Nanobody variants against ribosomal protein bS6

A loop tyrosine marked one edge of the site on small ribosomal subunit protein bS6 from Chloroflexota, beside strands bearing both nonpolar and charged side chains. All structures and outcomes here came from computation, and none was measured in an experiment.

Target sequence: MRSYELMMVISPELAEEEVSATVERVQRFISERGGEVTKLDHWGRRRLAYPIKRFTEGHYVLAQFRLDGSAVRELNRSLEVSEPVLRHLVVRTDEDEEE

Starting nanobody sequence: EVQLVESGGGLVQPGGSLRLSCAASGFTLRRYGISWVRQAPGKGLEWIGRIFRGDYTDYNPSLKSLVTISRDNSKNTLYLQMNSLRAEDTATYYCARGEKSNLADFYLPIESLAYWGQGTTVTVSS

Backbone model:
């Protein structure tokens, strides 16, 4: 088990209920594979550094979680094909502590 | 105090390459997302790309083939490698840091960048 952060930028076309459903799927994915979401921050709609598929904004959601590395690869693949997720990034956070 | 100082700008011929540096002080570069941004004469700011911990990089799709961002954590220095330069790449180049040391700054617009260097000028001309 390692510590990770996930940032998701979710389509601005989704209503808040649909954004919440998208986030719940990710939480369920993690918990079903023995992990735990330790923090979840909804940032609301924010502008992008550059347009994605003509959208200039998106719903930003930051999650901190613990999960096995192989399951993180599965999570990344799942997010790559998730239609409402415009962009995502998962980074390992315990690397910055140097040991 | 957080400071960023760019260097390495100058005159380069079309098709040439140039490596810019951004020396950081007052914070540990490795822990923050740092962006490169440029401004061509008479134009607005254009976000080039960003590097984050774990060497994760994200680039403006229109510039991705031109640039590579890297860093040397032992020197607390960020680099922008630019290749196959064209006259339209003439600009002042800045490095900038967001306010937070987590993914909170990832994908955020230029207006959200809190700390800026003074810039280094690159001129691409015959």

The starting nanobody laid CDR3 across the strands, while its framework residues W47 and P61 rested against that tyrosine, target Y50. Each trial made swaps in the parent, the best design up to that point, and was judged against it.

Trial 1, L103H/A104W in CDR3, was predicted to impair binding. Binder L103 had nestled among target E5, L6, M7, L89 and V91, and A104 had touched target W43. The variant could not be placed reliably. A polar histidine may have suited the largely nonpolar patch poorly, or the tryptophan may have lacked room.

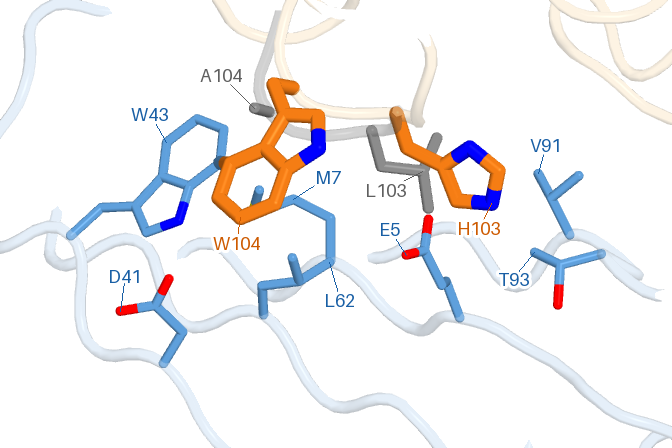
L103H/A104W near target M7, W43 and V91, with old side chains gray, new ones orange and target residues blue. In every panel, a dashed line is a polar contact in that particular model; the description keeps to bonds found in a majority of the models.

With N102K/Y107V in trial 2, predicted affinity fell. In CDR3, N102 had lain against target E5, while Y107 had contacted target V9, Y60 and R87 and hydrogen-bonded to R87. Valine lacks that reach and the hydroxyl, but without a dependable model neither swap could be singled out.

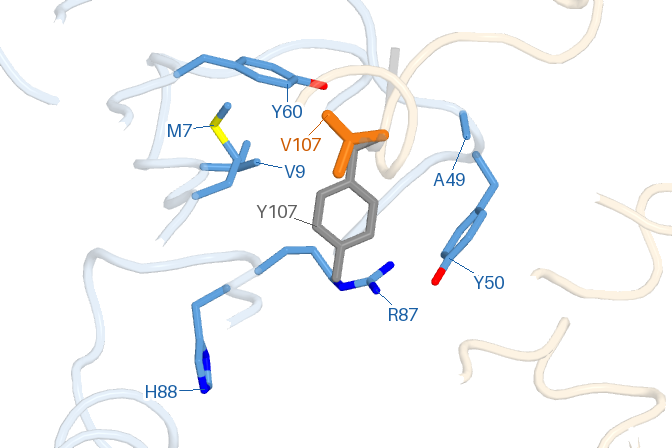
Y107V among target V9, Y60 and R87.

Trial 3, R53K/L103D, was predicted to diminish binding. R53 in CDR2 had formed a salt bridge with target D96, and the new contacts were uncertain. Since lysine kept the positive charge, the likelier cost was aspartate, a charge brought into a nonpolar patch beside the target's acidic E5.

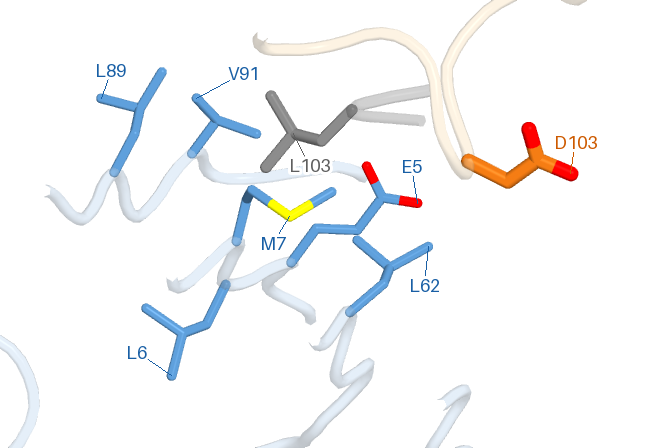
L103D laid onto the parent's pose, near target E5, M7 and L89.

Predicted affinity dropped in trial 4 with D58E/Y107E. D58 in CDR2 had hydrogen-bonded to target Y50 and paired with target R87. No trustworthy arrangement emerged, though replacing the well-packed ring of binder Y107 with a carboxylate was plausibly the greater disturbance.

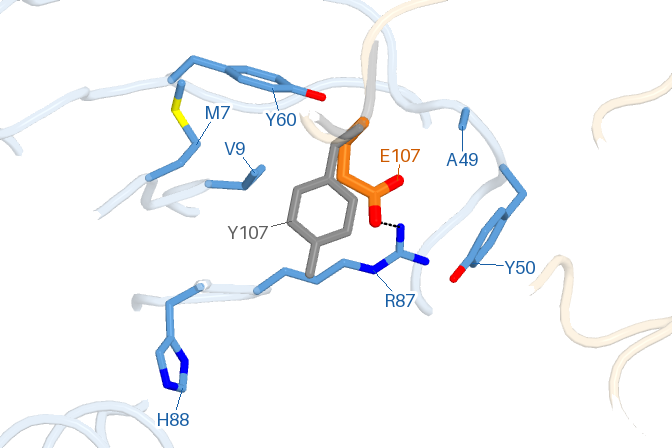
Y107E beside target V9, Y60 and R87.

In trial 5, G33A/R53L was predicted to impair binding. G33 in CDR1 had made no lasting target contact, and leucine could not reproduce the salt bridge from binder R53 to target D96. The lost charge or a strained CDR1 might have been responsible, but the variant's placement was unresolved.

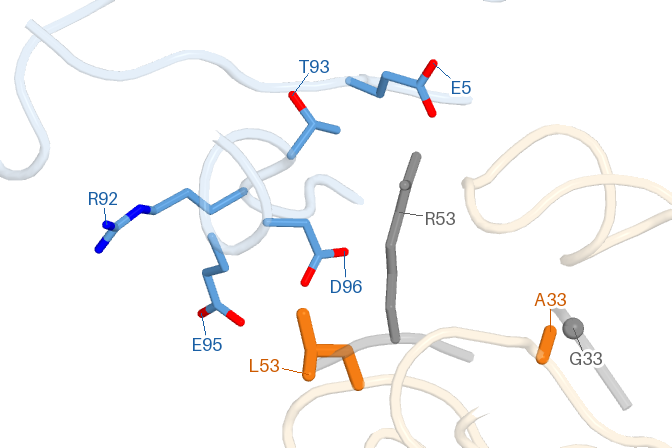
G33A/R53L with target T93, E95 and D96.

Trial 6, S101P/Y107L in CDR3, was predicted to boost binding greatly, and the variant became the parent. Binder L107 kept the backbone hydrogen bond with target A49 and the packing against R87, but leaned on target Y50 in place of V9 and Y60. Binder P101 only grazed target E5, where serine had made no stable contact.

Elsewhere, binder F52 moved from target V91 to L89, R53 and N102 gained hydrogen bonds to the target's T93 backbone and E5 respectively, and binder A104 left target W43. Proline may have stiffened the loop while leucine let it settle differently, but their contributions were not separated.

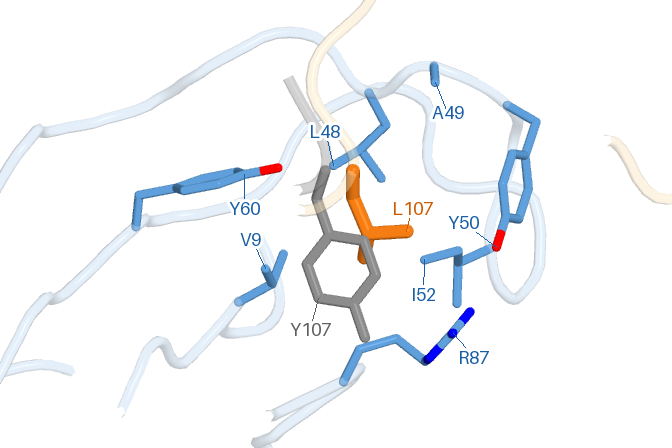
Y107L among target A49, Y50, Y60 and R87.

Predicted affinity fell sharply with L107F/S112G in trial 7. Binder F107 lay against target M7, Y60, R87 and L89, giving up leucine's contact with Y50 and its backbone bond to A49. The nanobody shifted, and its R31 lost a salt bridge with target D96. Binder position 112 had no consistent contact in either form, so the bulky ring seemed the likelier cause.

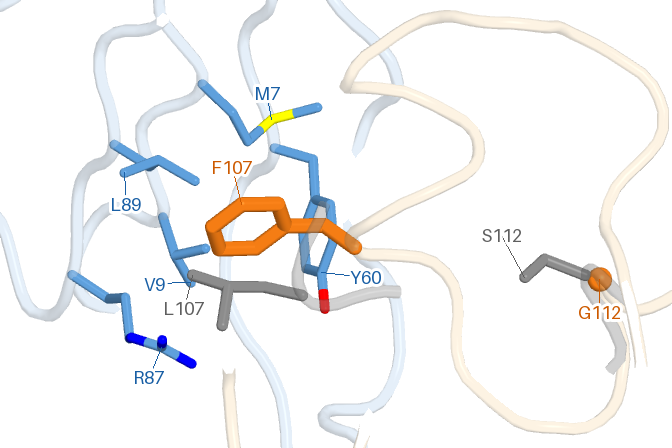
L107F/S112G near target M7, Y60 and L89, with the parent laid onto the new pose.

Trial 8, R31L/P101L, left predicted affinity about the same and was not kept. Leucine at 31 in CDR1 gave up the salt bridge to target D96, and leucine at 101 lost proline's faint touch on target E5. A new salt bridge from binder R53 to target E95 may have compensated. Proline itself appeared dispensable in this combination.

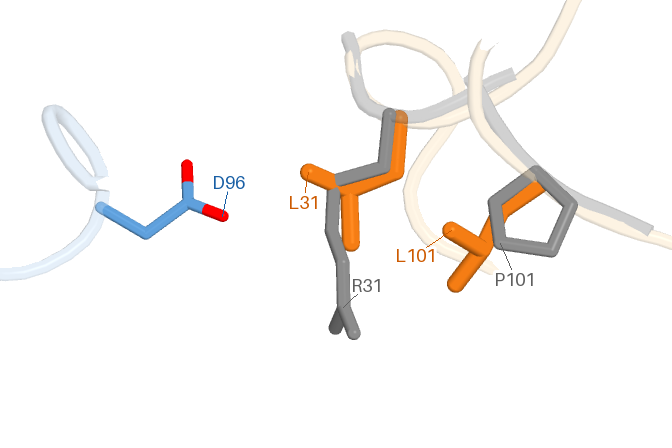
R31L/P101L with target D96.

In trial 9, R53Y/N102G was predicted to diminish binding severely. Binder Y53 rested on target V91 and T93 but lacked arginine's salt bridge to D96 and its hydrogen bond to the T93 backbone. Binder G102 scarcely reached target E5, to which asparagine had hydrogen-bonded. Aromatic packing apparently did not make up for these combined polar losses.

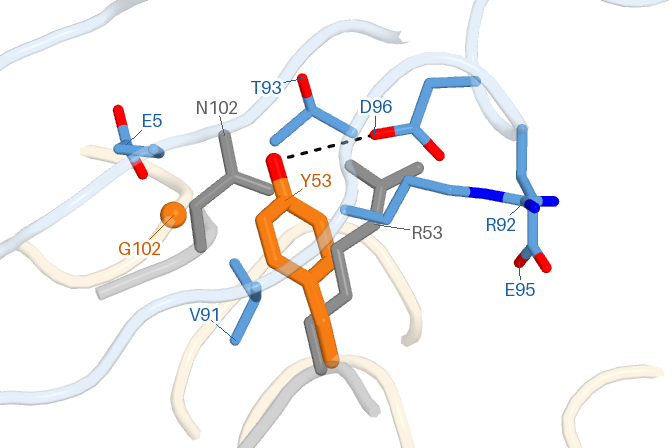
R53Y/N102G near target E5, V91, T93 and D96.

L107V/L108M, trial 10, brought a steep fall in predicted affinity. Binder L107 had contacted target Y50 and R87, and its neighbor L108 had sat against target R46 and Y60. The variant had no reliable placement. Both swaps stayed nonpolar, which suggested that shape mattered here as well as hydrophobicity.

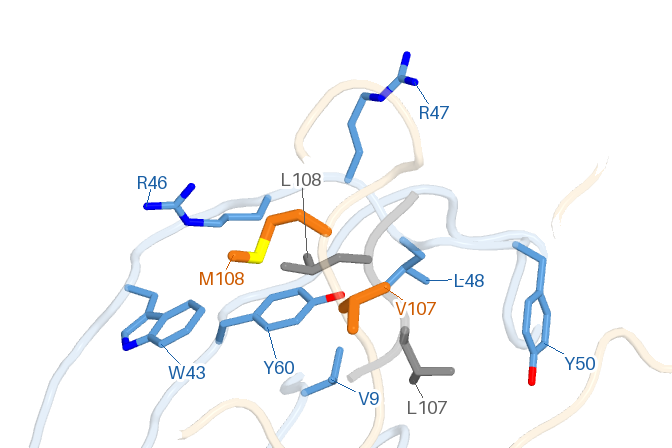
L107V/L108M beside target R46, Y50 and Y60.

Trial 11, F106V/L108I, was predicted to impair binding heavily. In the parent's CDR3, F106 had spanned target M7, V9, R87, H88 and L89, with its backbone bonded to target Y60. The new contacts could not be established. Valine was probably too small to cover that surface, and isoleucine's branch near the backbone may have added to the cost.

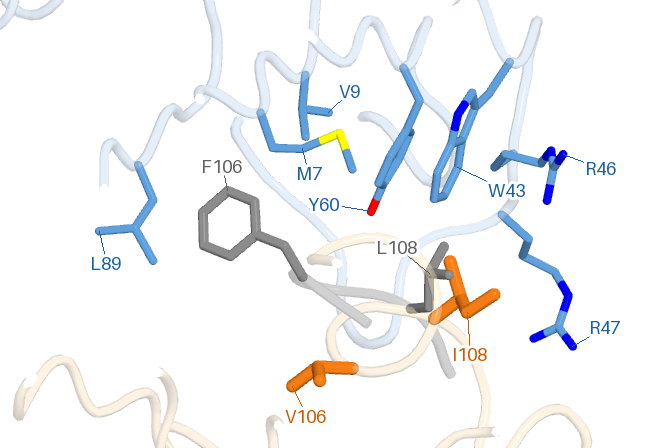
F106V/L108I laid onto the parent's pose, near target M7, V9, R46 and Y60.

Predicted affinity fell far below the parent's with L107P/L108V in trial 12, and no convincing complex formed. Proline has no amide hydrogen and restricts the backbone, so it may have disrupted the pairing with target A49. Valine offered less reach toward target R46 and Y60.

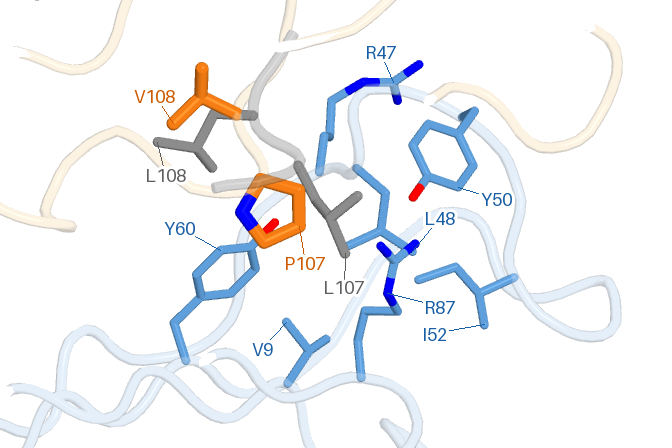
L107P/L108V among target Y50, Y60 and R87.

Trial 13, L107G/P109G, made little difference to predicted affinity, and the parent stayed. Binder G107 lost leucine's packing but held the backbone bond with target A49 and made another to target Y60. Binder G109 merely brushed target R47 and A49, whereas proline had sat against R47, and binder E111 lost its salt bridge to that arginine. The tolerance hinted that backbone bonding could offset lost side-chain contacts here.

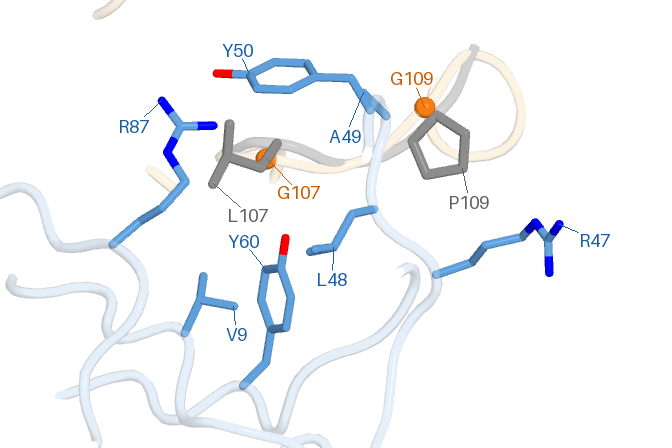
L107G/P109G near target R47, A49 and Y60.

In trial 14, R31E/D58E was predicted to improve binding, and both swaps were carried forward. Neither glutamate held a lasting target contact, so the salt bridge from binder 31 to target D96 and the hydrogen bond from binder 58 to target Y50 were gone. Binder L107 gained contact with target I52, but the contacts did not readily explain the result.

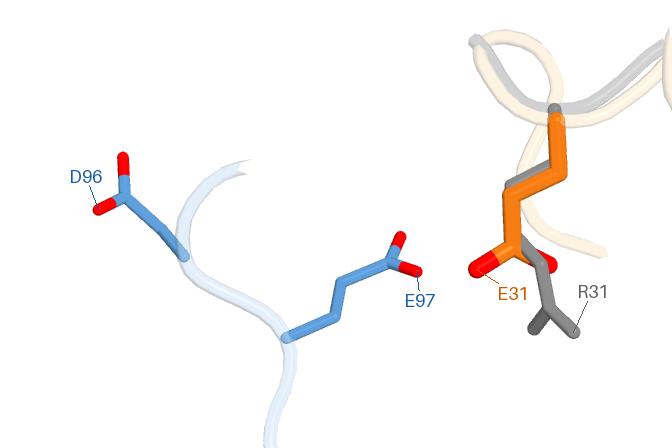
R31E with target D96 and E97.

F52L/L107F in trial 15 was predicted to diminish binding greatly. Leucine at 52 in CDR2 hardly reached target L89, on which phenylalanine had rested. Binder F107 this time kept the bond with target A49 and contacted target L48, Y50, I52 and R87. However, binder W47 left target A49, and binder R53 and N102 lost their hydrogen bonds to target T93 and E5. Either swap could have unsettled the wider interface.

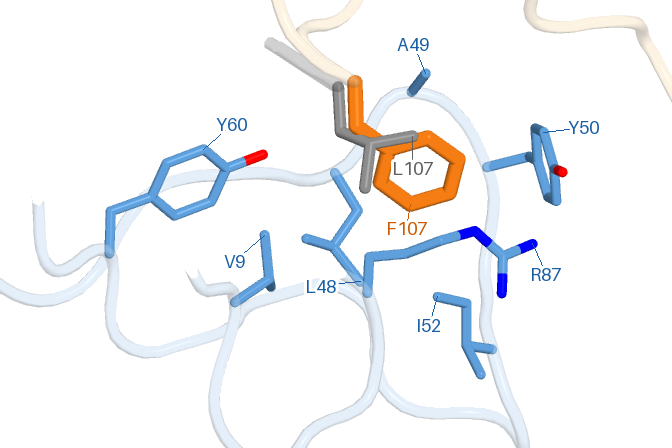
L107F among target L48, A49, Y50 and I52.

Predicted affinity rose with F52Y/E58D in trial 16, and both swaps were kept. Binder Y52 lay on target L89 as phenylalanine had, and the restored D58 regained its packing and hydrogen bond with target Y50. Binder Y56 picked up target V91, while L107 left target I52. The recovered bond may have helped, though neither swap was tested alone.

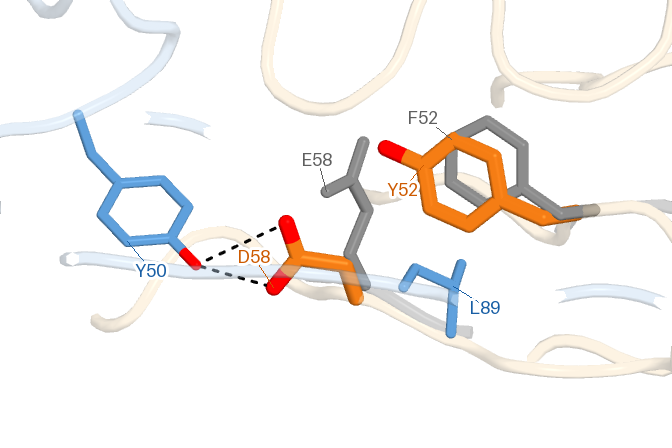
F52Y/E58D with target Y50 and L89.

The best design overall was that of trial 16, which carried R31E/F52Y/S101P/Y107L and was predicted to bind far better than the start.

Final sequence: EVQLVESGGGLVQPGGSLRLSCAASGFTLREYGISWVRQAPGKGLEWIGRIYRGDYTDYNPSLKSLVTISRDNSKNTLYLQMNSLRAEDTATYYCARGEKPNLADFLLPIESLAYWGQGTTVTVSS

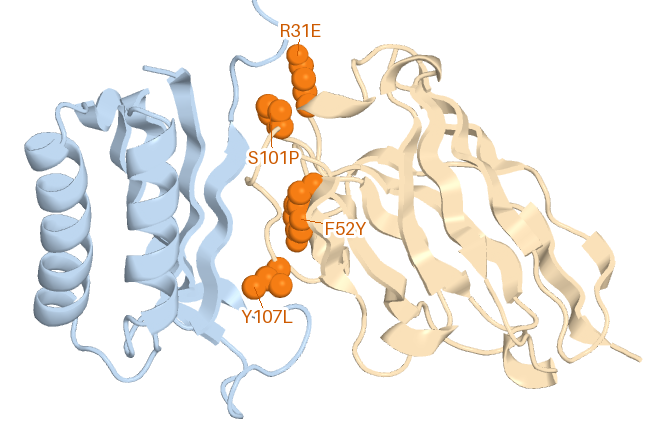
The final complex, with the target pale blue, the binder pale orange and side chains that differ from the start as orange spheres.

The predictions favored a nonpolar CDR3 core, with leucine at binder 103 over target M7, L89 and V91, phenylalanine at 106 across the strands, and leucine at 108 against target R46 and Y60. At binder 107 they favored a backbone bonded to target A49, with leucine in the best design and glycine tolerated. Around this core they favored an aromatic ring at binder 52 on target L89, arginine at 53 facing target E95 and D96, and asparagine at 102 beside target E5. Binder W47, D58 and P61 surrounded target Y50, while a positive charge at binder 31 was unnecessary.

Because swaps came in pairs, these preferences remained inferences. The variants to avoid were those with polar or charged residues at binder 103, a smaller side chain at 106, a replacement for R53 or L108, or phenylalanine, valine, proline or glutamate at 107.